# Reading a nanobody interface one substitution at a time

The target is a phenazine biosynthesis protein from the Terrabacteria group of bacteria, and the sequence below may be only one domain of it. Phenazines are small, redox-active bacterial compounds, many of them colored.

Target sequence: MKQYVVDAFTDRVFRGNPAAVCLPESWPPDELMADIAMENRFSETAFAVREPEGWRLRWFTPGGEIDLCGHATLATAYVILRFVEPDADVVRFRTMSGVLTVTRRRGSGDGVNDHAGDVFTMDFPAFDLKPTPVTDAMELALGARPIEAWLGRDLLCVMPDEQTVRNLDPDQELLKDLPGLLANVTAVGDADSGFDCVSRSFAPKLNVPEDPVCGSGHCHILPYWSKRLGKPALTAYQASARGGVIHATVSNGRVSLGGSAALFSTGTILPD

The binder is a nanobody, a single antibody domain of 112 residues that reaches its target mostly through three loops, CDR1 to CDR3. Both chains are numbered sequentially, so nanobody positions do not follow an antibody numbering scheme.

Starting nanobody: EVQLVESGGGLVQAGGSLRLSCVASGIIVSIAVMAWYRQPPGNERDWVATIYASNLSYADSVKGRFTVSRDNAKNTLYLQMNSLEPEDTATYYCWDYNRMIWGQGTLVTVSS

Predicted structure:
């Protein structure tokens, strides 16, 4: 089967959030897909099969199948819209979490089939955030005290500045004692940076010390900053070791998450 | 529509065991990101355990005593609770992270 390795939320290889994308002609056995994901060792391997009305999409971690993955969906849409359906600007995926639609916005001044500067967008519900007290446990786990804390699905910790976010070296075991699925940390972007906000996302409860670029984390981060800055359109930087860029619009309780993608490799998997 | 229904709570002596069940509809338990939480009387909900693919995480207070498992044929999440202590007295909730849906809860009372 064809496999692509794609870095999501970046226009340069070796940055953003990597995913494998497999486009088999028909569904392989579940055990084979699990074995491929284990062999690949990316956080996710996506499998997409063409249907009469779009595509069926499934995602596998090295630990098994999951029912939703944002960056691997973006990566899969990039592969389809670049290499399989290059004249289309929309791809629809039937998934275990319902239908996901990814839209390509072509870069300014591009021609037909110019993929430079293209942005792939997905629409998600914003998480409602409730204020929560800043605690000594948060300070101890993060190694710096947040100025604010908010709780949705994830914990959102607002830090004093971008440099504080970049310099964190959290205690992964202590992070597990904090509320929420993930711990997302964020600050307003430095002046002149070109970014409205910066972030990092930690998921020790999922056995992921740090997510390189977390789309669902940004469904907390971006509603917060949209309200605080009075801006519906934001550009965010996730300051992981790999780094990544999210272009977003926040409106009516929803977040449109946009990112570029970069192709690292193409190949053929030779299963028995 | 997603629904989560907990059962299996009750009164148990310290040192005893219970198995809680969470029957799900509208999601597939084997591939969802799910958790057990508990709310002691008069307190906030506390995280107990999370299951995600093959990954299991437990709060320190329950490690070695509680085990999360699934039955895919019944679309059910379980919490096996052993060596129960009076401090484990709480209403136990099943939770789906991505849809942010709670069950109604099941009460566990551990008497000394």
């Amino acid at each position: 089967m064809k496999q692509y390795v794609v870095d999501a939320f970046t226009d340069r290889v070796f940055r953003g959030n990597p995913a494998a994308v497999c486009l088999p002609e028909s569904w392989p056995p579940d055990e084979l897909m699990a074995d491929i994901a284990m062999e690949n060792r990316f956080s996710e391997t996506a499998f997409a099969v063409r249907e009469p009305e779009g595509w069926r999409l499934r995602w596998f971690t090295p630990g098994g199948e999951i029912d939703l993955c944002g960056h691997a969906t973006l990566a899969t849409a990039y592969v389809i819209l670049r290499f399989v359906e290059p004249d289309a600007d929309v791809v629809r995926f039937r998934t275990m979490s319902g239908v996901l639609t990814v839209t390509r916005r072509r870069g300014s001044g591009d021609g037909v089939n110019d993929h430079a500067g293209d942005v792939f967008t997905m629409d998600f519900p914003a998480f409602d955030l409730k204020p929560t007290p800043v605690t000594d446990a948060m300070e101890l786990a993060l190694g710096a005290r947040p100025i604010e804390a908010w709780l949705g699905r994830d914990l959102l910790c607002v830090m004093p500045d971008e440099q504080t976010v970049r310099n964190l070296d959290p205690d992964q075991e202590l992070l597990k004692d904090l509320p929420g699925l993930l711990a997302n940390v964020t600050a307003v972007g430095d002046a002149d940076s070109g970014f409205d906000c910066v972030s990092r996302s930690f998921a020790p409860k999922l056995n992921v010390p740090e997510d390189p670029v977390c789309g669902s984390g940004h469904c907390h981060i971006l509603p917060y900053w949209s309200k605080r800055l009075g801006k519906p359109a934001l550009t965010a930087y996730q300051a992981s070791a790999r780094g990544g860029v999210i272009h977003a619009t926040v409106s009516n309780g929803r977040v449109s998450l946009g990112g570029s993608a970069a192709l690292f490799s193409t190949g053929t998997i030779l299963p028995d | 529509e997603v629904q989560l229904v907990e059962s299996g709570g009750g009164l148990v002596q310290a040192g005893g065991s219970l198995r809680l069940s969470c029957v799900a509809s509208g999601i597939i338990v084997s591939i969802a990101v799910m958790a057990w939480y508990r709310q002691p009387p008069g307190n906030e909900r506390d995280w107990v355990a999370t299951i995600y693919a093959s990954n299991l995480s437990y709060a320190d207070s329950v490690k070695g005593r509680f085990t999360v498992s699934r039955d895919n044929a019944k679309n059910t999440l379980y919490l096996q609770m052993n060596s129960l202590e009076p401090e484990d007295t709480a209403t136990y909730y099943c939770w789906d992270y991505n849809r942010m849906i709670w069950g109604q809860g099941t009460l566990v009372t551990v008497s000394s």

The site on the target is mostly loops. It offers a glycine-rich stretch around Gly63, an acidic patch at Glu65 and Asp67, greasy spots at Ile66, Met96, Phe127, Leu181 and Leu206, and basic residues at Arg153 and Lys205. Glu173 and Lys176 lie on a helix at the edge.

All structures and outcomes here are computed by a structure prediction model, and no experiment has confirmed them. Each trial changes the best design so far, called the incumbent.

## CDR1 over the acidic patch and Leu181

Trial 1 combines I31V in CDR1 with N55G in CDR2. What the pair does to predicted binding is weaken it severely. In the incumbent, Ile31 lies against the target's Glu65, Ile66, Asp67 and Met96, and its backbone hydrogen-bonds with that of Asp67. Asn55 only grazes Leu206 and Asn207. With both substitutions the model no longer settles on a reliable placement, so there are no new contacts to read and no way to divide the blame. The incumbent stays.

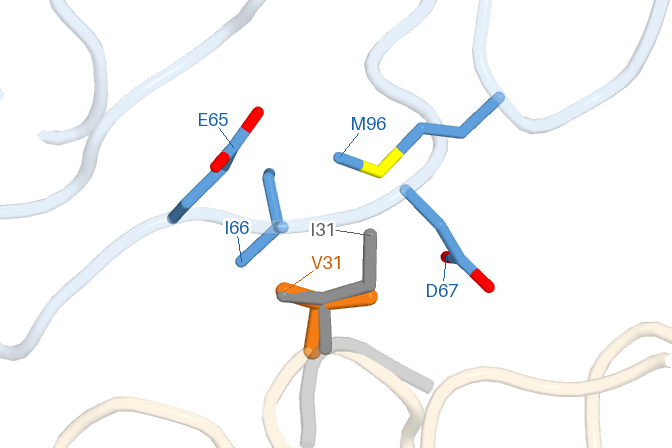
I31V in close-up, with the old side chain gray, the new one orange and the target's Glu65, Ile66, Asp67 and Met96 blue. Throughout, dashed lines are the polar contacts of just the one model drawn; only those that persist from model to model count as bonds in the text.

Trial 2 makes V33F, also in CDR1. Should it be made, recognition of the target is predicted to deteriorate. Val33 sits against the target's Leu181, whereas Phe33 leaves that residue and rests on Leu206. Tyr52 gains a hydrogen bond to the target's Glu44, which does not rescue the result. A plausible reason is that the bulky aromatic ring does not fit where valine did. Val33 is kept.

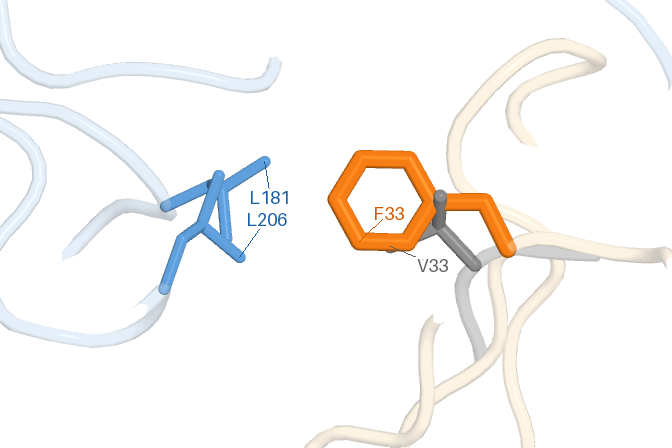
V33F in close-up, with the target's Leu181 and Leu206.

## CDR1 and CDR2 side by side

Trial 3 pairs A32V in CDR1 with S57G in CDR2. Flag on the pair: possible affinity loss, by the model's estimate. Residue 32 hardly reaches the target's Asp67 before or after. Ser57 is busier, with its side chain hydrogen-bonded to the backbone of the target's Lys205. Glycine has no side chain to make that bond, which probably contributes. Contacts from Ile28, Asn98 and Arg99 disappear too, and the two substitutions cannot be separated. Neither is carried forward.

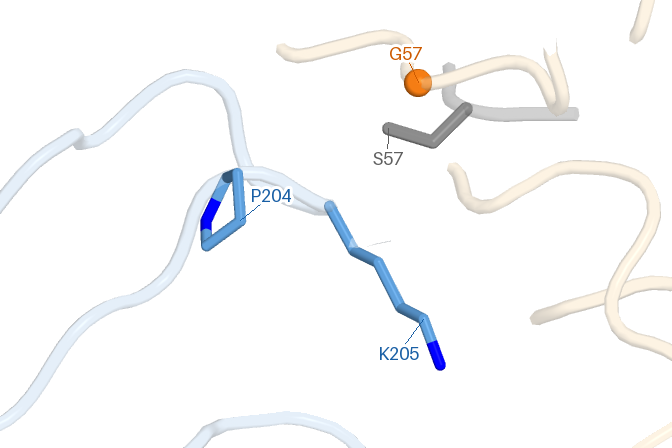
S57G in close-up, with the target's Pro204 and Lys205.

Trial 4 returns to position 31 with I31T alone. Predicted binding affinity following I31T turns out higher. Thr31 keeps all the contacts of Ile31, including the backbone hydrogen bond with Asp67. Elsewhere, Ile28 leaves Met96 and the Ser54 side chain gives up a hydrogen bond to the backbone of Gly63, so the contact list alone does not explain the gain. One inference is that a small polar side chain is more at ease beside the acidic Glu65 and Asp67. Thr31 joins the incumbent.

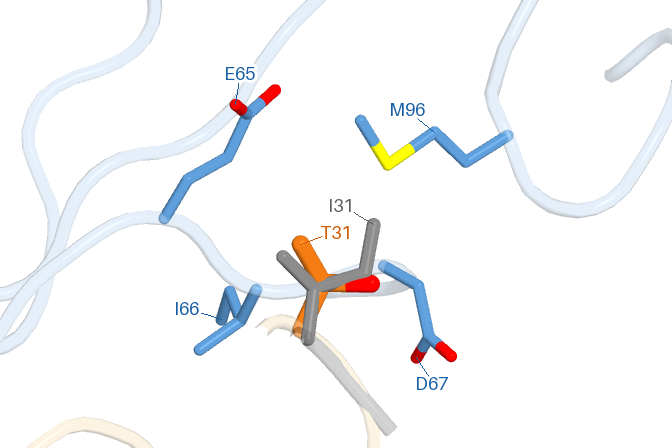
I31T in close-up, with the target's Glu65, Ile66, Asp67 and Met96.

## The CDR3 aromatic and the Lys205 contact

Trial 5 makes Y97K in CDR3. If it were made, binding of this nanobody to the target would probably be compromised, according to the model. Tyr97 lies across the target's Arg153 and Leu181. Lys97 still touches Leu181 but places its positive charge near that of Arg153, and this repulsion is a likely cause. Thr31, Val33 and Tyr52 each lose a contact as well, while Thr50 gains a hydrogen bond to the backbone of Lys205. Tyr97 remains.

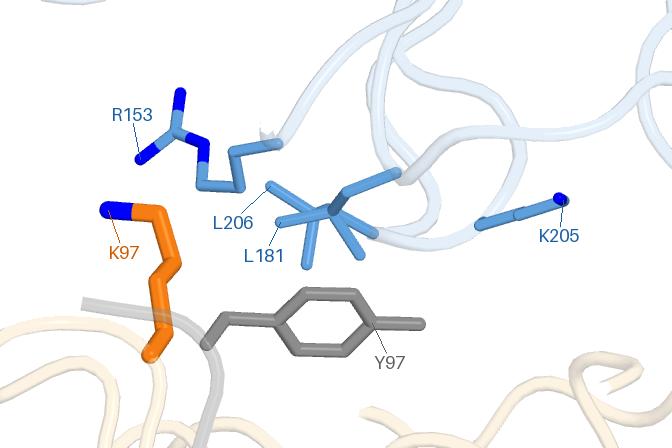
Y97K in close-up, with the target's Arg153, Leu181, Lys205 and Leu206.

Trial 6 makes S57Y in CDR2. What it does to predicted binding is weaken it severely. Ser57 holds the backbone of the target's Lys205 through its side chain. With Tyr57 the model finds no dependable placement, so the fate of that bond is unknown. Tyrosine is far larger than serine, and crowding is a reasonable guess. Ser57 stays in place.

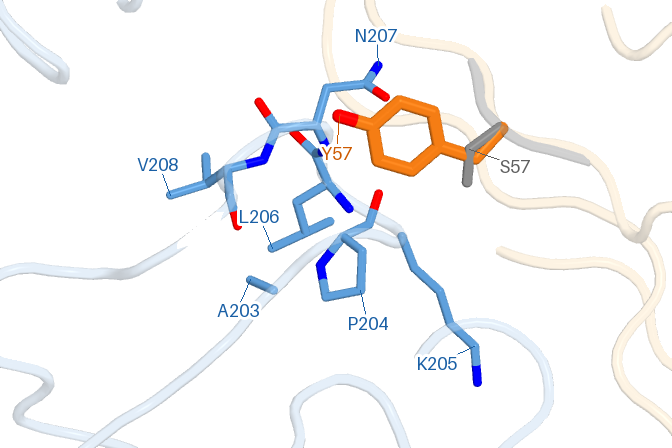
S57Y in close-up, with the variant laid onto the earlier design's pose beside the target's Ala203, Pro204, Lys205, Leu206, Asn207 and Val208.

Trial 7 tries S57T at the same position. Should it be made, recognition of the target is predicted to improve. Thr57 repeats what Ser57 did, with a side-chain hydrogen bond to the backbone of Lys205 and contact with the residue itself. Because the contacts match, they do not explain the improvement. Thr57 enters the incumbent.

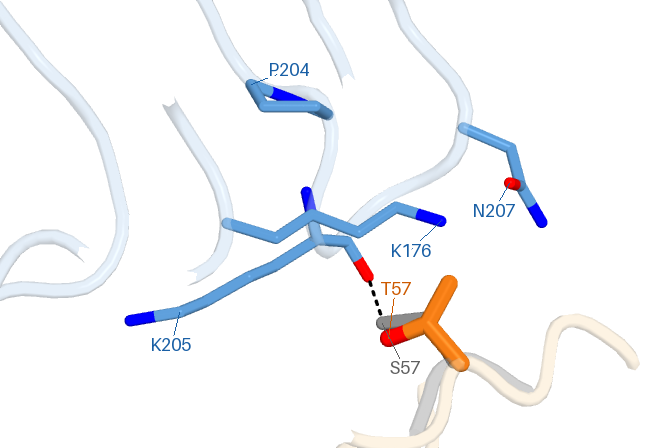
S57T in close-up, with the target's Lys176, Pro204, Lys205 and Asn207.

## Charge and bulk across the loops

Trial 8 combines L56Y in CDR2 with R99S in CDR3. Flag on the pair: possible affinity loss, and a large one in the model. Residue 56 just brushes the target's Asn207 either way. Arg99 forms a salt bridge with Asp67, while the short, uncharged Ser99 has no lasting contact with the target. The missing charge pair is the likelier cause, though L56Y cannot be cleared. Both are dropped.

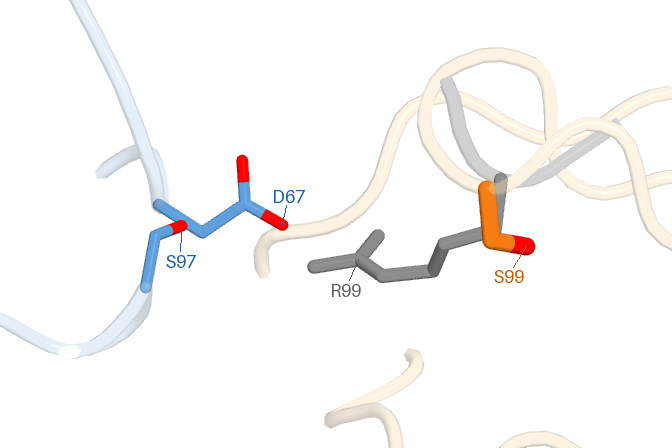
R99S in close-up, with the target's Asp67 and Ser97.

Trial 9 pairs T31R in CDR1 with M100Y in CDR3. Predicted binding affinity following the pair turns out much lower. Arg31 gains a salt bridge with the target's Glu65 and keeps the backbone hydrogen bond with Asp67, but it also brings its positive charge close to the target's Arg58. Tyr100 stays on Phe127 and Arg153 and adds hydrogen bonds to the backbone of Gly152 and Arg153. On paper these are mostly gains. Repulsion from Arg58 may count against the pair, but the contacts do not account for so large a drop. The incumbent is unchanged.

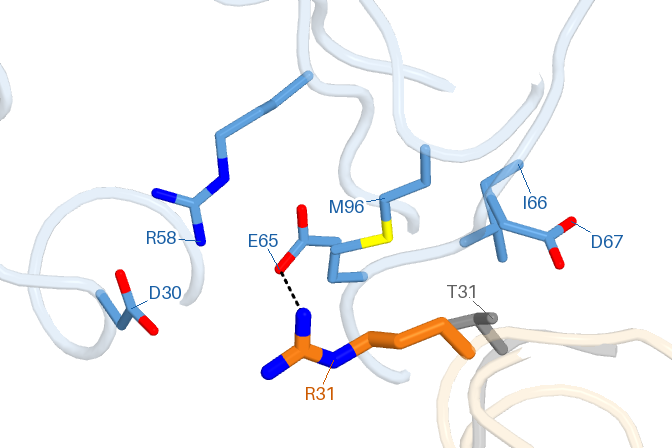
T31R in close-up, with the target's Asp30, Arg58, Glu65, Ile66, Asp67 and Met96.

Trial 10 combines V33I in CDR1 with Y97W in CDR3. If both were made, binding of this nanobody to the target would probably be improved, the model suggests. Ile33 stays against Leu181, as Val33 did. Trp97 also keeps Leu181, but exchanges Arg153 for Gly180. Larger greasy side chains may simply cover Leu181 better. The two came together, so neither can claim the gain. Both are carried forward.

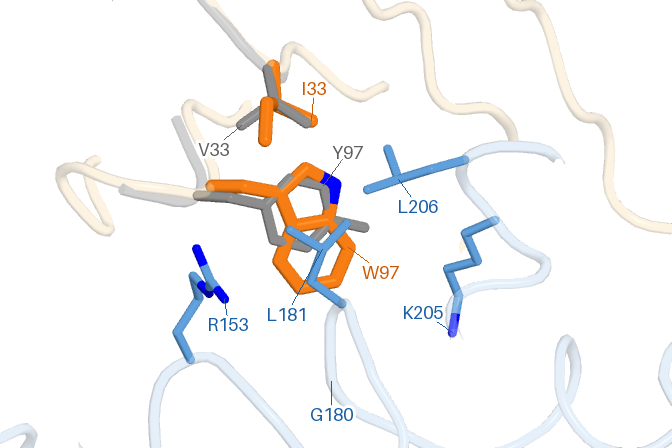
V33I and Y97W in close-up, with the target's Arg153, Gly180, Leu181, Lys205 and Leu206.

## The rim of CDR1 and the Asp67 salt bridge

Trial 11 makes S30T in CDR1. What it does to predicted binding is leave it about as is. Both Ser30 and Thr30 sit at the margin, scarcely in reach of the target's Glu65, so a small change there has little to act on. Ser30 stays.

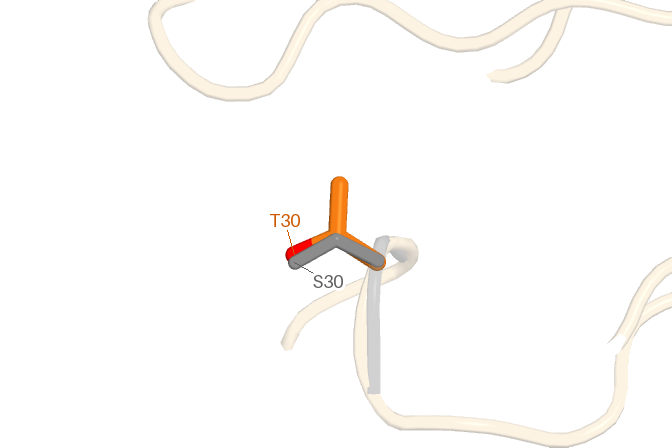
S30T in close-up, where no target residue is close enough to be drawn.

Trial 12 makes R99P in CDR3. Should it be made, recognition of the target is predicted to deteriorate. Arg99 pairs its charge with Asp67, and the uncharged Pro99 cannot, which is the likely reason. Asn98 also loses its hydrogen bond to Arg153. New contacts from Ile33 to Leu206 and from Asn55 to Asn207 do not make up the difference. Arg99 is retained.

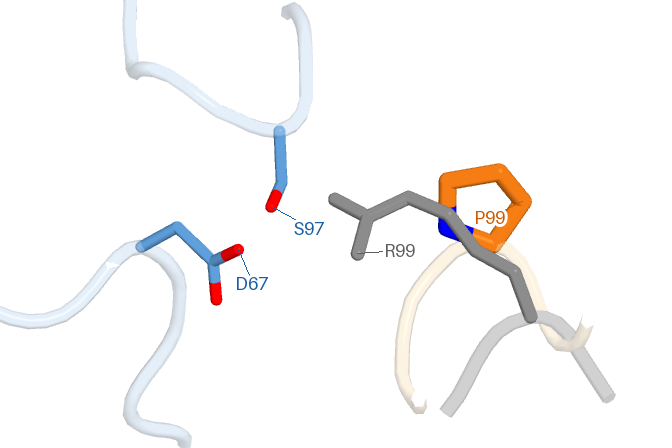
R99P in close-up, with the target's Asp67 and Ser97.

## CDR2 on Leu206, and CDR1 once more

Trial 13 makes Y52A in CDR2. Flag on Y52A: possible affinity loss, again a large one by prediction. Tyr52 spreads over the target's Ile66 and Leu206, while Ala52 hardly reaches Leu206. Losing that broad aromatic surface probably matters more than the small gains nearby, a side-chain hydrogen bond from Ser54 to the backbone of Gly63 and a contact from Trp97 to Arg153. Tyr52 stays.

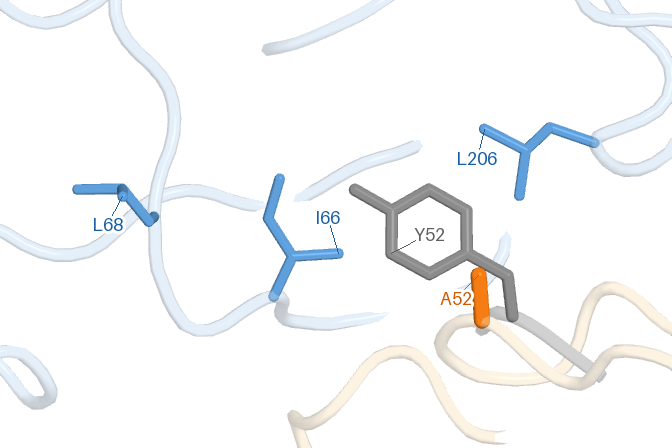
Y52A in close-up, with the target's Ile66, Leu68 and Leu206.

Trial 14 pairs T31Q with A32Y, neighbors in CDR1. Predicted binding affinity following the pair turns out much lower. Gln31 gives up Ile66, Asp67 and the backbone hydrogen bond that Thr31 made. Tyr32 now leans on Asp67, and Arg99 loses its salt bridge with that same residue. The bulk of Tyr32 may be crowding Arg99 out, but the trial cannot separate the two substitutions. Neither is kept.

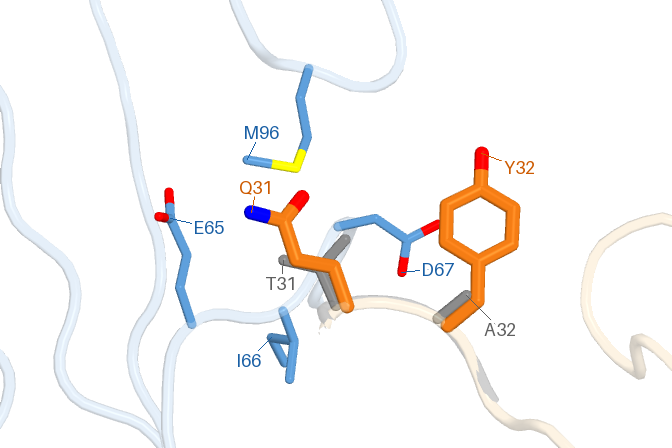
T31Q and A32Y in close-up, with the target's Glu65, Ile66, Asp67 and Met96.

Trial 15 makes N55Q in CDR2. If it were made, binding of this nanobody to the target would probably be untouched, as far as the model can tell. Asn55 only skims Leu206 and Asn207, while Gln55 forms a hydrogen bond to Asn207. One polar contact at the rim seems to add little. Asn55 stays.

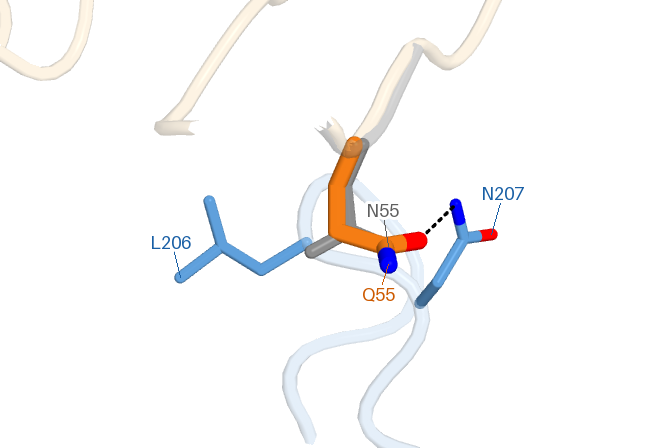
N55Q in close-up, with the target's Leu206 and Asn207.

The overall best is therefore the design from trial 10, carrying I31T, V33I, S57T and Y97W. It is predicted to bind far better than the starting nanobody.

Final nanobody: EVQLVESGGGLVQAGGSLRLSCVASGIIVSTAIMAWYRQPPGNERDWVATIYASNLTYADSVKGRFTVSRDNAKNTLYLQMNSLEPEDTATYYCWDWNRMIWGQGTLVTVSS

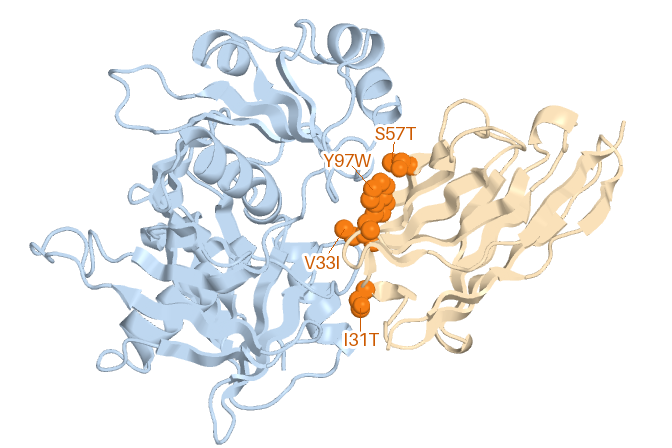
The whole complex, with the target pale blue, the binder pale orange and the side chains that differ from the start shown as orange spheres.

## What this target wants from a binder

The predictions favor a small polar residue at position 31, close to Glu65 and Asp67. Threonine does best there. Arginine and glutamine appear only in losing pairs, so the case against them is weaker.

Leu181 wants greasy cover from positions 33 and 97. Isoleucine with tryptophan is favored as a pair, phenylalanine at 33 is not, and lysine at 97 sits badly near Arg153.

Position 52 needs a broad aromatic such as tyrosine over Ile66 and Leu206. Position 57 needs a small side chain that can hydrogen-bond to the backbone of Lys205. Threonine is preferred to serine, and tyrosine is best avoided.

Position 99 should keep its arginine to pair with Asp67, since proline alone lowers the prediction. Positions 30 and 55 lie at the rim, where the single substitutions tried change little.